# Nanobody substitutions against a SarA/SarZ/Rot-like domain

The target was a transcriptional regulator SarA/SarZ/Rot-like helix-turn-helix domain-containing protein from Mammaliicoccus sciuri.

Target sequence: MNLKQIKNYLDYMEKIEKEILKEFGIDLNDLKIILIISNNNNTISKVEAYKHSNLKVSAFNIHVKKLYKLGYIHKERDVVDERTLILSTNQKLVNKIEERFNLIKRL

Starting nanobody, numbered sequentially: EVQLQASGGGLVQAGGSLRLSCAASRSIAGALGLGWYRQAPGKQRELVASIIGRGIIDYPDSVKGRFAISRDNAENTVYLQMNSLKPEDTAVYYCNTELSPRSNFWGQGTQVTVSS

Computed backbone of the complex, before any changes:
Amino acid sequence: MNLKQIKNYLDYMEKIEKEILKEFGIDLNDLKIILIISNNNNTISKVEAYKHSNLKVSAFNIHVKKLYKLGYIHKERDVVDERTLILSTNQKLVNKIEERFNLIKRL
Amino acid sequence: EVQLQASGGGLVQAGGSLRLSCAASRSIAGALGLGWYRQAPGKQRELVASIIGRGIIDYPDSVKGRFAISRDNAENTVYLQMNSLKPEDTAVYYCNTELSPRSNFWGQGTQVTVSS
């Protein structure tokens, strides 16, 4: 991979970032959290999602709170162990994001 | 446990308007999704309007510009304003609320018939 290819990836990521902010009101860290949950069978503990995120805990919590308030993820206490928070995707949102990415790829 | 009561259907001439209402038996404020679907005889149920999370509204091209979904959280009610109705809009219309990934609730449906 050469620097021209790296620049093309960076430009594409900037395009994605602008589009998801415009269309969904989210940034790349918000998207990363959504994808972590989606890639774990649409459900993961908050602790495990944090471990995958590579974010500081304060930043992670801010993004989770934002996504929950937007209705973009669901969170609930585990039925068996109420100390554990479980995060779930909003599959309708995930489908919409994928649809938007397919449009960006063609541009 | 959650009851959804859809109403407002009826017979209307092409070009007319109808407003559907869907009253929920408890709060819809935290819903992951709210939607209106329709099913004509012999066809699969199809989405006609949705609210994703708190505010992403989506319409298929077949109704875009003619239909408008809205919600009133204080009354726990979802609305569908249908304008410029066509005979192909004839169907049973169902409201849907997704409260969690595994908790989807459907109304009983209301018939909309558009005569030519």

All structures were predicted, and every binding outcome came from scoring those models rather than from measurement.

## Trial 1

The nanobody's Leu32 was changed to Phe and Ile56 to Phe. In CDR1, Leu32 had rested against target His74 and hydrogen-bonded through its backbone to target Asn90. In CDR2, Ile56 had contacted target Phe24 and Tyr72.

The predicted effect was strongly negative, and no reliable pose emerged. Either ring might have crowded its site.

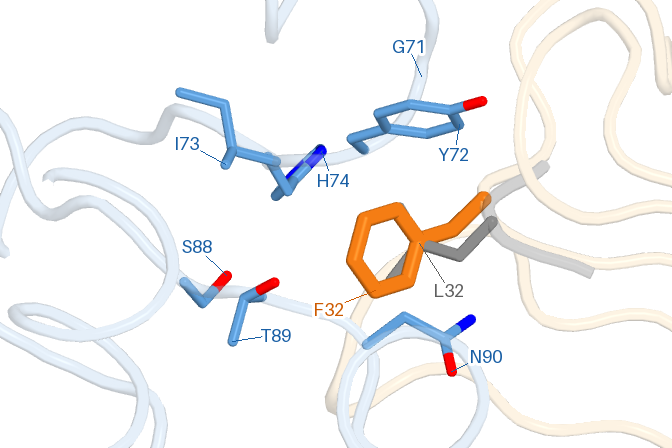
Leu32 to Phe near target His74 and Asn90, with the old side chain gray, the new one orange and target residues blue. Only one of the repeated predictions is pictured each time, with dashes for its possible hydrogen bonds; the text counts only contacts that most of the models share.

## Trial 2

Two substitutions were combined: Ile52 to Gly and Ser100 to Asp. Ile52, in CDR2, had lain against target Lys92, Leu93 and Lys96, while Ser100, in CDR3, had touched target His74.

This variant was far inferior by the score and could not be placed confidently. Lost hydrophobic packing or the added charge could have been responsible.

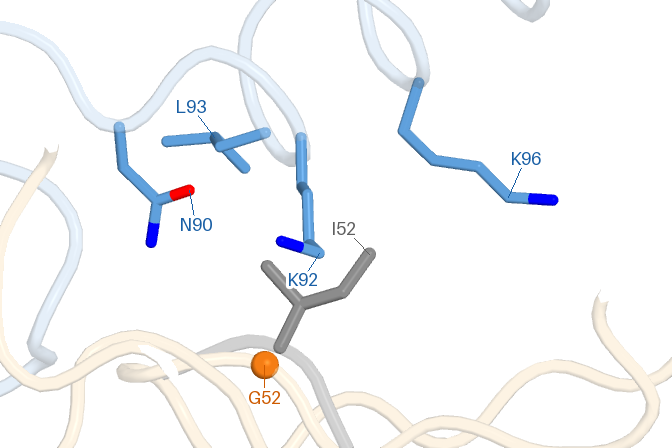
Ile52 to Gly, overlaid on the parent's pose, near target Lys92, Leu93 and Lys96.

## Trial 3

Ser100 to Gly alone removed the small side chain beside target His74.

The predicted effect was strongly negative, leaving the binding mode uncertain. Serine probably supplied a useful contact or restrained CDR3, since glycine allows more backbone freedom.

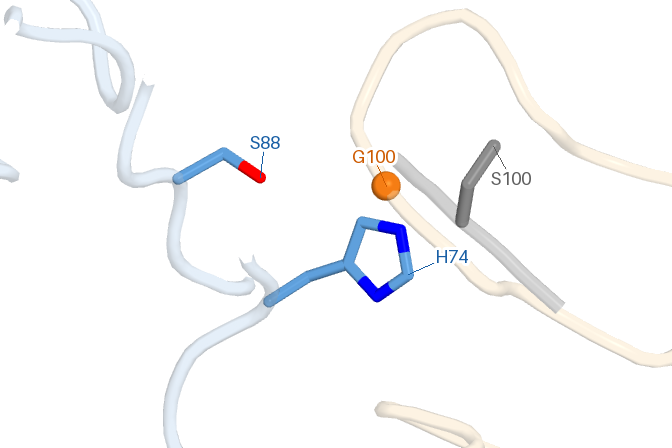
Ser100 to Gly near target His74 and Ser88.

## Trial 4

Asn96 to Tyr accompanied Glu98 to Gln in CDR3. Asn96 had only grazed target Lys92, whereas Glu98 had formed a salt bridge with it.

The pair proved far inferior by the score, with no dependable pose. Neutral glutamine could not preserve the salt bridge, although the bulky tyrosine may also have interfered.

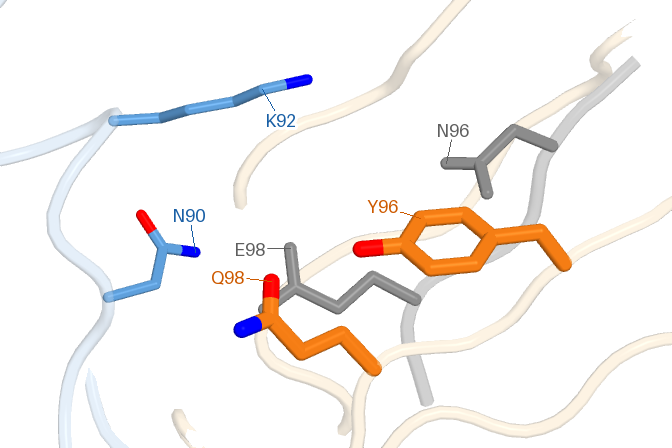
Asn96 to Tyr and Glu98 to Gln near target Asn90 and Lys92.

## Trial 5

Leu32 to Ser put a small polar residue where leucine had met target His74.

A large negative effect was predicted, and the complex became uncertain. Serine could in principle retain the backbone hydrogen bond to target Asn90, so the loss of nonpolar bulk was the likelier cause.

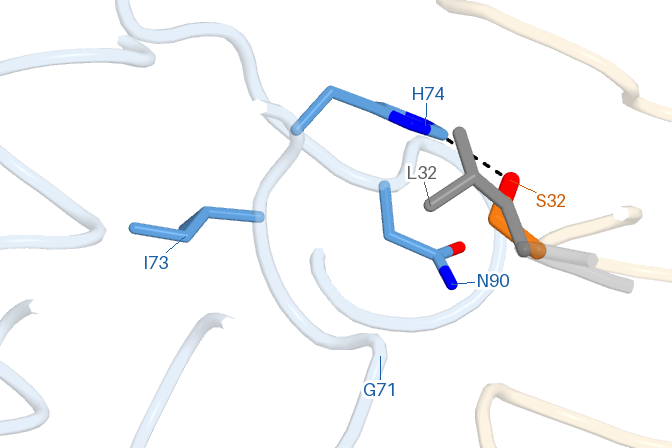
Leu32 to Ser near target His74 and Asn90.

## Trial 6

Asp58 to Glu lengthened the CDR2 side chain that formed a salt bridge with target Lys96.

The predicted effect was essentially neutral, and the parent was retained. Glu58 kept the bridge and also packed against that lysine, while Leu32 gained contact with target Gly71. Either acid apparently served.

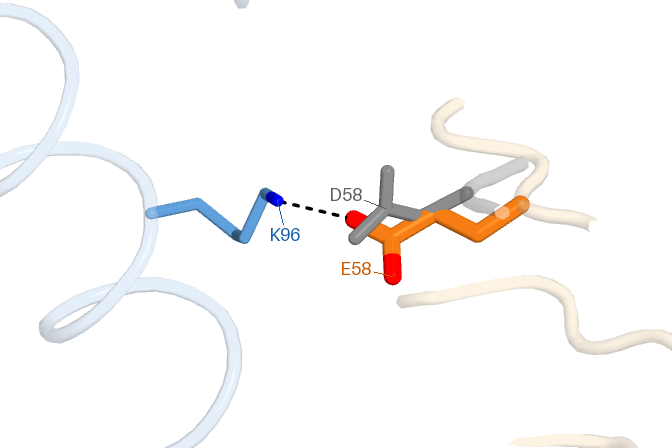
Asp58 to Glu beside target Lys96.

## Trial 7

Asp58 to Gly was paired with Ser100 to Asp. The original residues had engaged target Lys96 and His74, respectively.

By the score, the result was far inferior, and no credible pose was found. Glycine could form no salt bridge, but Asp100 had also appeared in trial 2, so neither substitution could be singled out.

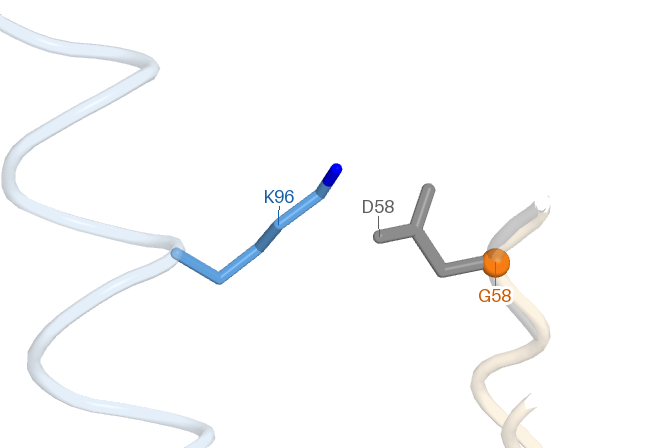
Asp58 to Gly, overlaid on the parent's pose, near target Lys96.

## Trial 8

Leu32 to Phe was combined with Gly53 to Asn. Leu32 had contacted target His74 and Asn90, and Gly53, in CDR2, had brushed target Leu70, Gly71 and Asn90.

The predicted effect was sharply negative, with the nanobody's placement unresolved. A glycine so near the target may have left little room for a side chain, though its role was not isolated.

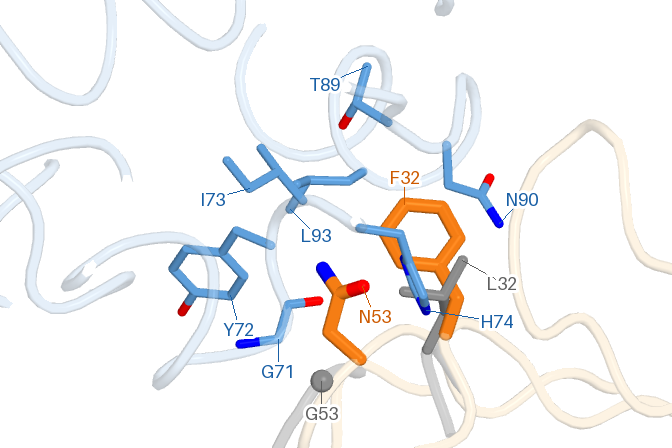
Leu32 to Phe and Gly53 to Asn near target Gly71, His74 and Asn90.

## Trial 9

Glu98 to Thr, made alone, replaced the acidic partner of target Lys92.

The variant ranked as far inferior by the score and lacked a trustworthy pose. Together with trial 4, this suggested that position 98 needed a negative charge within reach of the lysine.

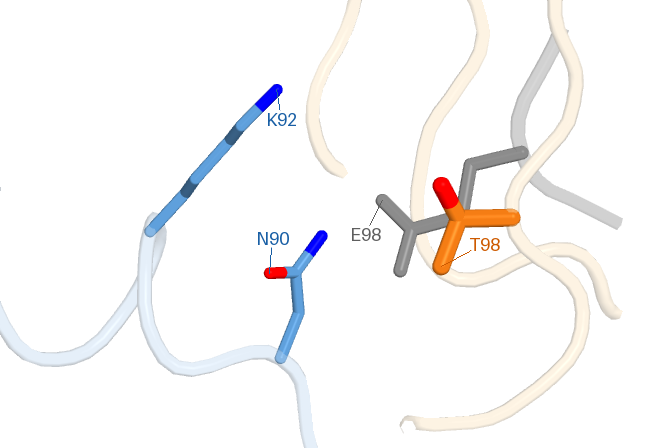
Glu98 to Thr near target Asn90 and Lys92.

## Trial 10

Leu32 to Gln and Gly53 to Thr introduced two polar side chains. Leucine had packed against target His74, and glycine had lightly touched target Leu70, Gly71 and Asn90.

Their predicted effect was strongly negative, and no pose was convincing. Reduced hydrophobicity at position 32, crowding at 53, or both might have explained it.

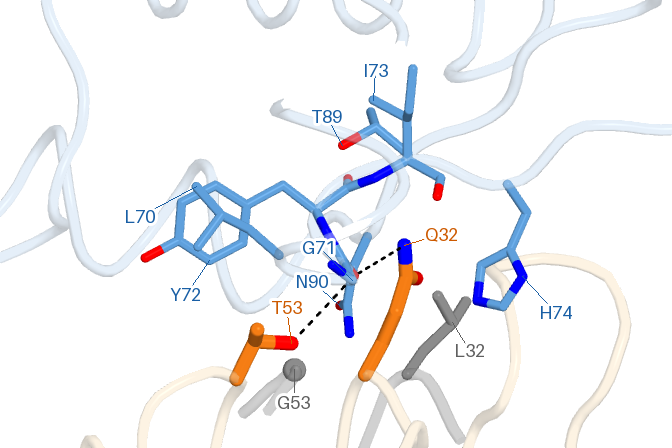
Leu32 to Gln and Gly53 to Thr near target Leu70, Gly71, His74 and Asn90.

## Trial 11

Gly30 to Asn added a side chain at a CDR1 position that had made no consistent target contact.

The predicted effect was positive, and this variant became the parent. Asn30 packed against target Tyr68, probably extending the interface usefully. Leu32 also reached target Gly71, although that contact had brought no evident benefit in trial 6.

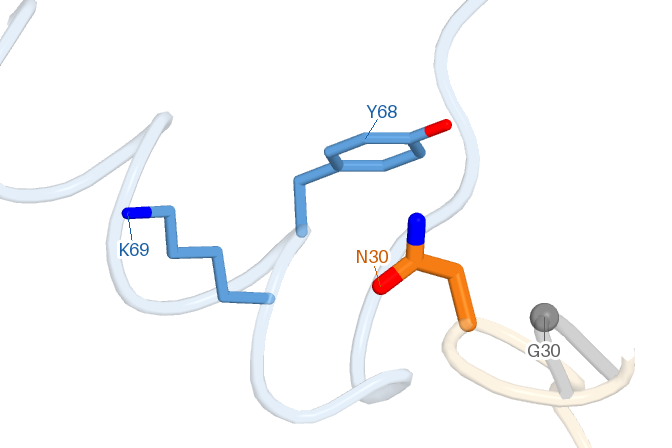
Gly30 to Asn near target Tyr68 and Lys69.

## Trial 12

Gly33 to Pro and Gly53 to Leu were made together. Gly33, in CDR1, had lacked a persistent target contact, while Gly53 had skimmed target Leu70, Gly71, Tyr72 and Asn90.

The design was far inferior to its parent by the score, and its pose was unreliable. Proline may have distorted CDR1, or leucine may have overfilled a narrow space.

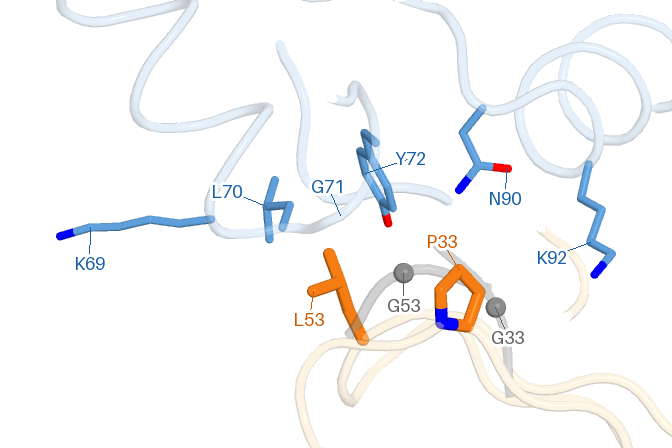
Gly33 to Pro and Gly53 to Leu, overlaid on the parent's pose, near target Leu70, Gly71, Asn90 and Lys92.

## Trial 13

Leu32 to Phe was joined by Gly55 to Arg. In this parent, Leu32 had contacted target Gly71, His74 and Asn90, whereas Gly55, in CDR2, had made no stable contact.

This combination was superior by the score and became the parent. Phe32 kept leucine's contacts, including the backbone hydrogen bond, and added target Ile73 and Thr89. Arg55 lay against target Phe24 and hydrogen-bonded to the backbone of target Lys22.

These gains apparently outweighed losing Pro101's contact with target Ser88 and Arg102's salt bridge with target Glu76, though neither substitution could be credited alone. Phe32 was evidently tolerated here, casting suspicion on its partners in trials 1 and 8, although those variants also lacked Asn30.

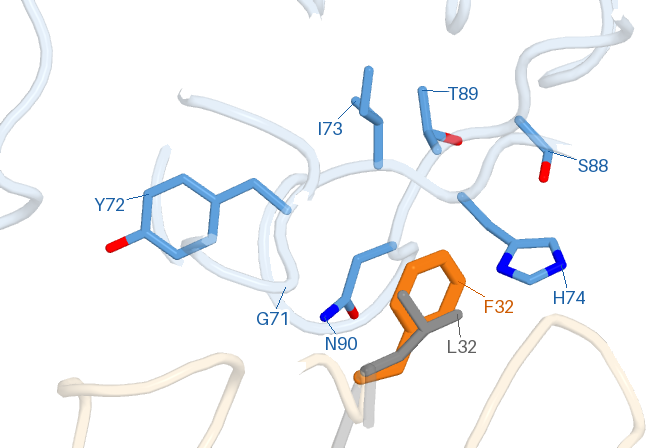
Leu32 to Phe near target Gly71, Ile73, His74, Thr89 and Asn90.

## Trial 14

Ile56 to Thr placed a smaller, polar residue where isoleucine had met target Phe24 and Tyr72.

A strongly negative effect was predicted. Thr56 still touched target Phe24 and formed hydrogen bonds to target Tyr72 and the backbone of target Glu23, while Arg55 gained contact with target Gly25. The new bonds probably could not replace hydrophobic packing against the two rings.

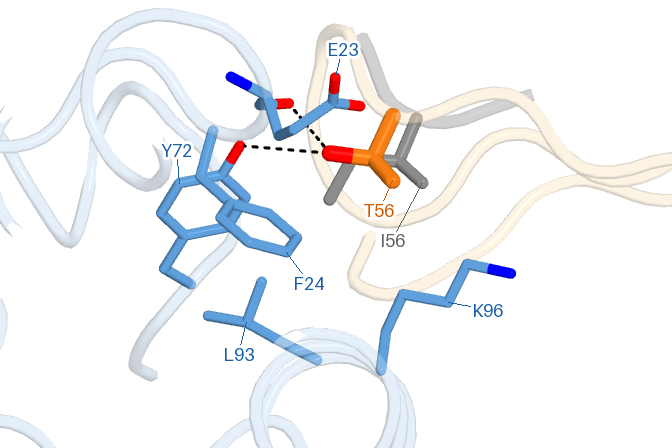
Ile56 to Thr near target Glu23, Phe24 and Tyr72.

## Trial 15

Ile56 to Tyr was combined with Leu99 to Met. Ile56 had sat against target Phe24 and Tyr72, and Leu99, in CDR3, had made glancing contact with target His74.

The score placed this variant as far inferior. Tyr56 hydrogen-bonded to target Glu23 and packed against target Glu23, Phe24 and Lys96, but left target Tyr72. Met99 made no lasting contact. Asn30, Phe32 and Arg55 lost their packing with target Tyr68, Gly71 and Phe24, respectively. The larger ring may have shifted the nanobody, although methionine could have contributed.

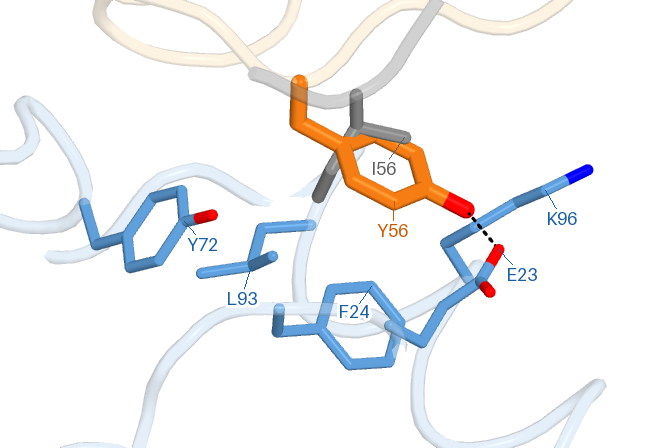
Ile56 to Tyr near target Glu23, Phe24, Tyr72 and Lys96.

## Trial 16

Gly33 to Phe accompanied Arg55 to Ile. Gly33 had held no regular target contact, while Arg55 had engaged target Phe24 and the backbone of target Lys22.

The predicted effect was positive, and both substitutions were kept. Phe33 packed against target Lys92, plausibly along its hydrocarbon stem. Ile55 retained the contact with target Phe24 without arginine's hydrogen bond. Added nonpolar packing probably helped, but the two contributions were not separated.

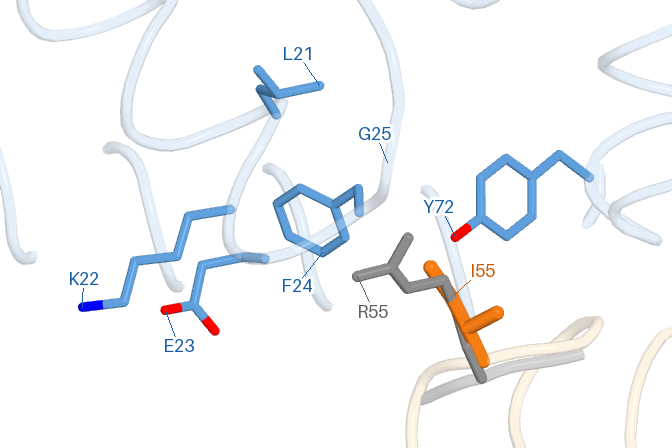
Arg55 to Ile near target Lys22 and Phe24.

## What the predictions favored

The best design came from trial 16 and carried Asn30, Phe32, Phe33 and Ile55. It was far superior to the starting nanobody by the score, with a confidently modelled interface in which Asn30 also hydrogen-bonded to target Tyr68.

Final sequence: EVQLQASGGGLVQAGGSLRLSCAASRSIANAFFLGWYRQAPGKQRELVASIIGRIIIDYPDSVKGRFAISRDNAENTVYLQMNSLKPEDTAVYYCNTELSPRSNFWGQGTQVTVSS

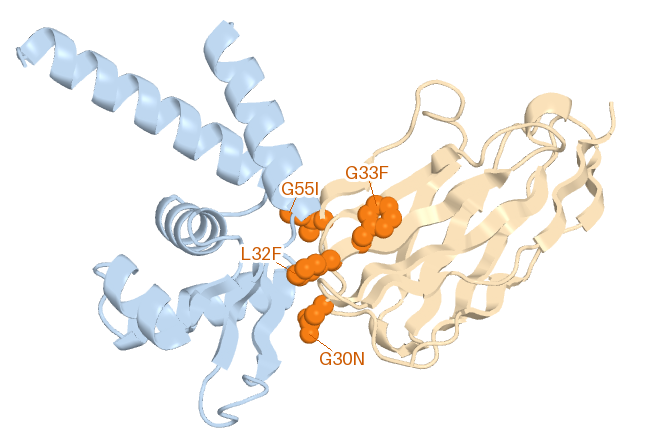
The final complex, with the target pale blue, the nanobody pale orange and side chains differing from the start shown as orange spheres.

The predictions favored a large hydrophobic residue at nanobody position 32, against the target's strands around His74 and Thr89, and isoleucine at 56, against target Phe24 and Tyr72. They favored acids facing the target's helical lysines: Glu98 for Lys92, and Asp or Glu at 58 for Lys96. Ile52 packed against the same helix, Arg54 made a backbone hydrogen bond with target Leu70, and Ser100 and Pro101 met target His74. Asparagine at 30 usefully reached target Tyr68, while nonpolar residues at 33 and 55 were favored as a pair.

The models argued against serine at 32, threonine at 56, glycine at 100 and loss of the charge at 98. Side chains at 53, aromatic rings at 56, Pro33, Gly52, Gly58 and Asp100 also warranted caution, although each was tested only alongside another substitution.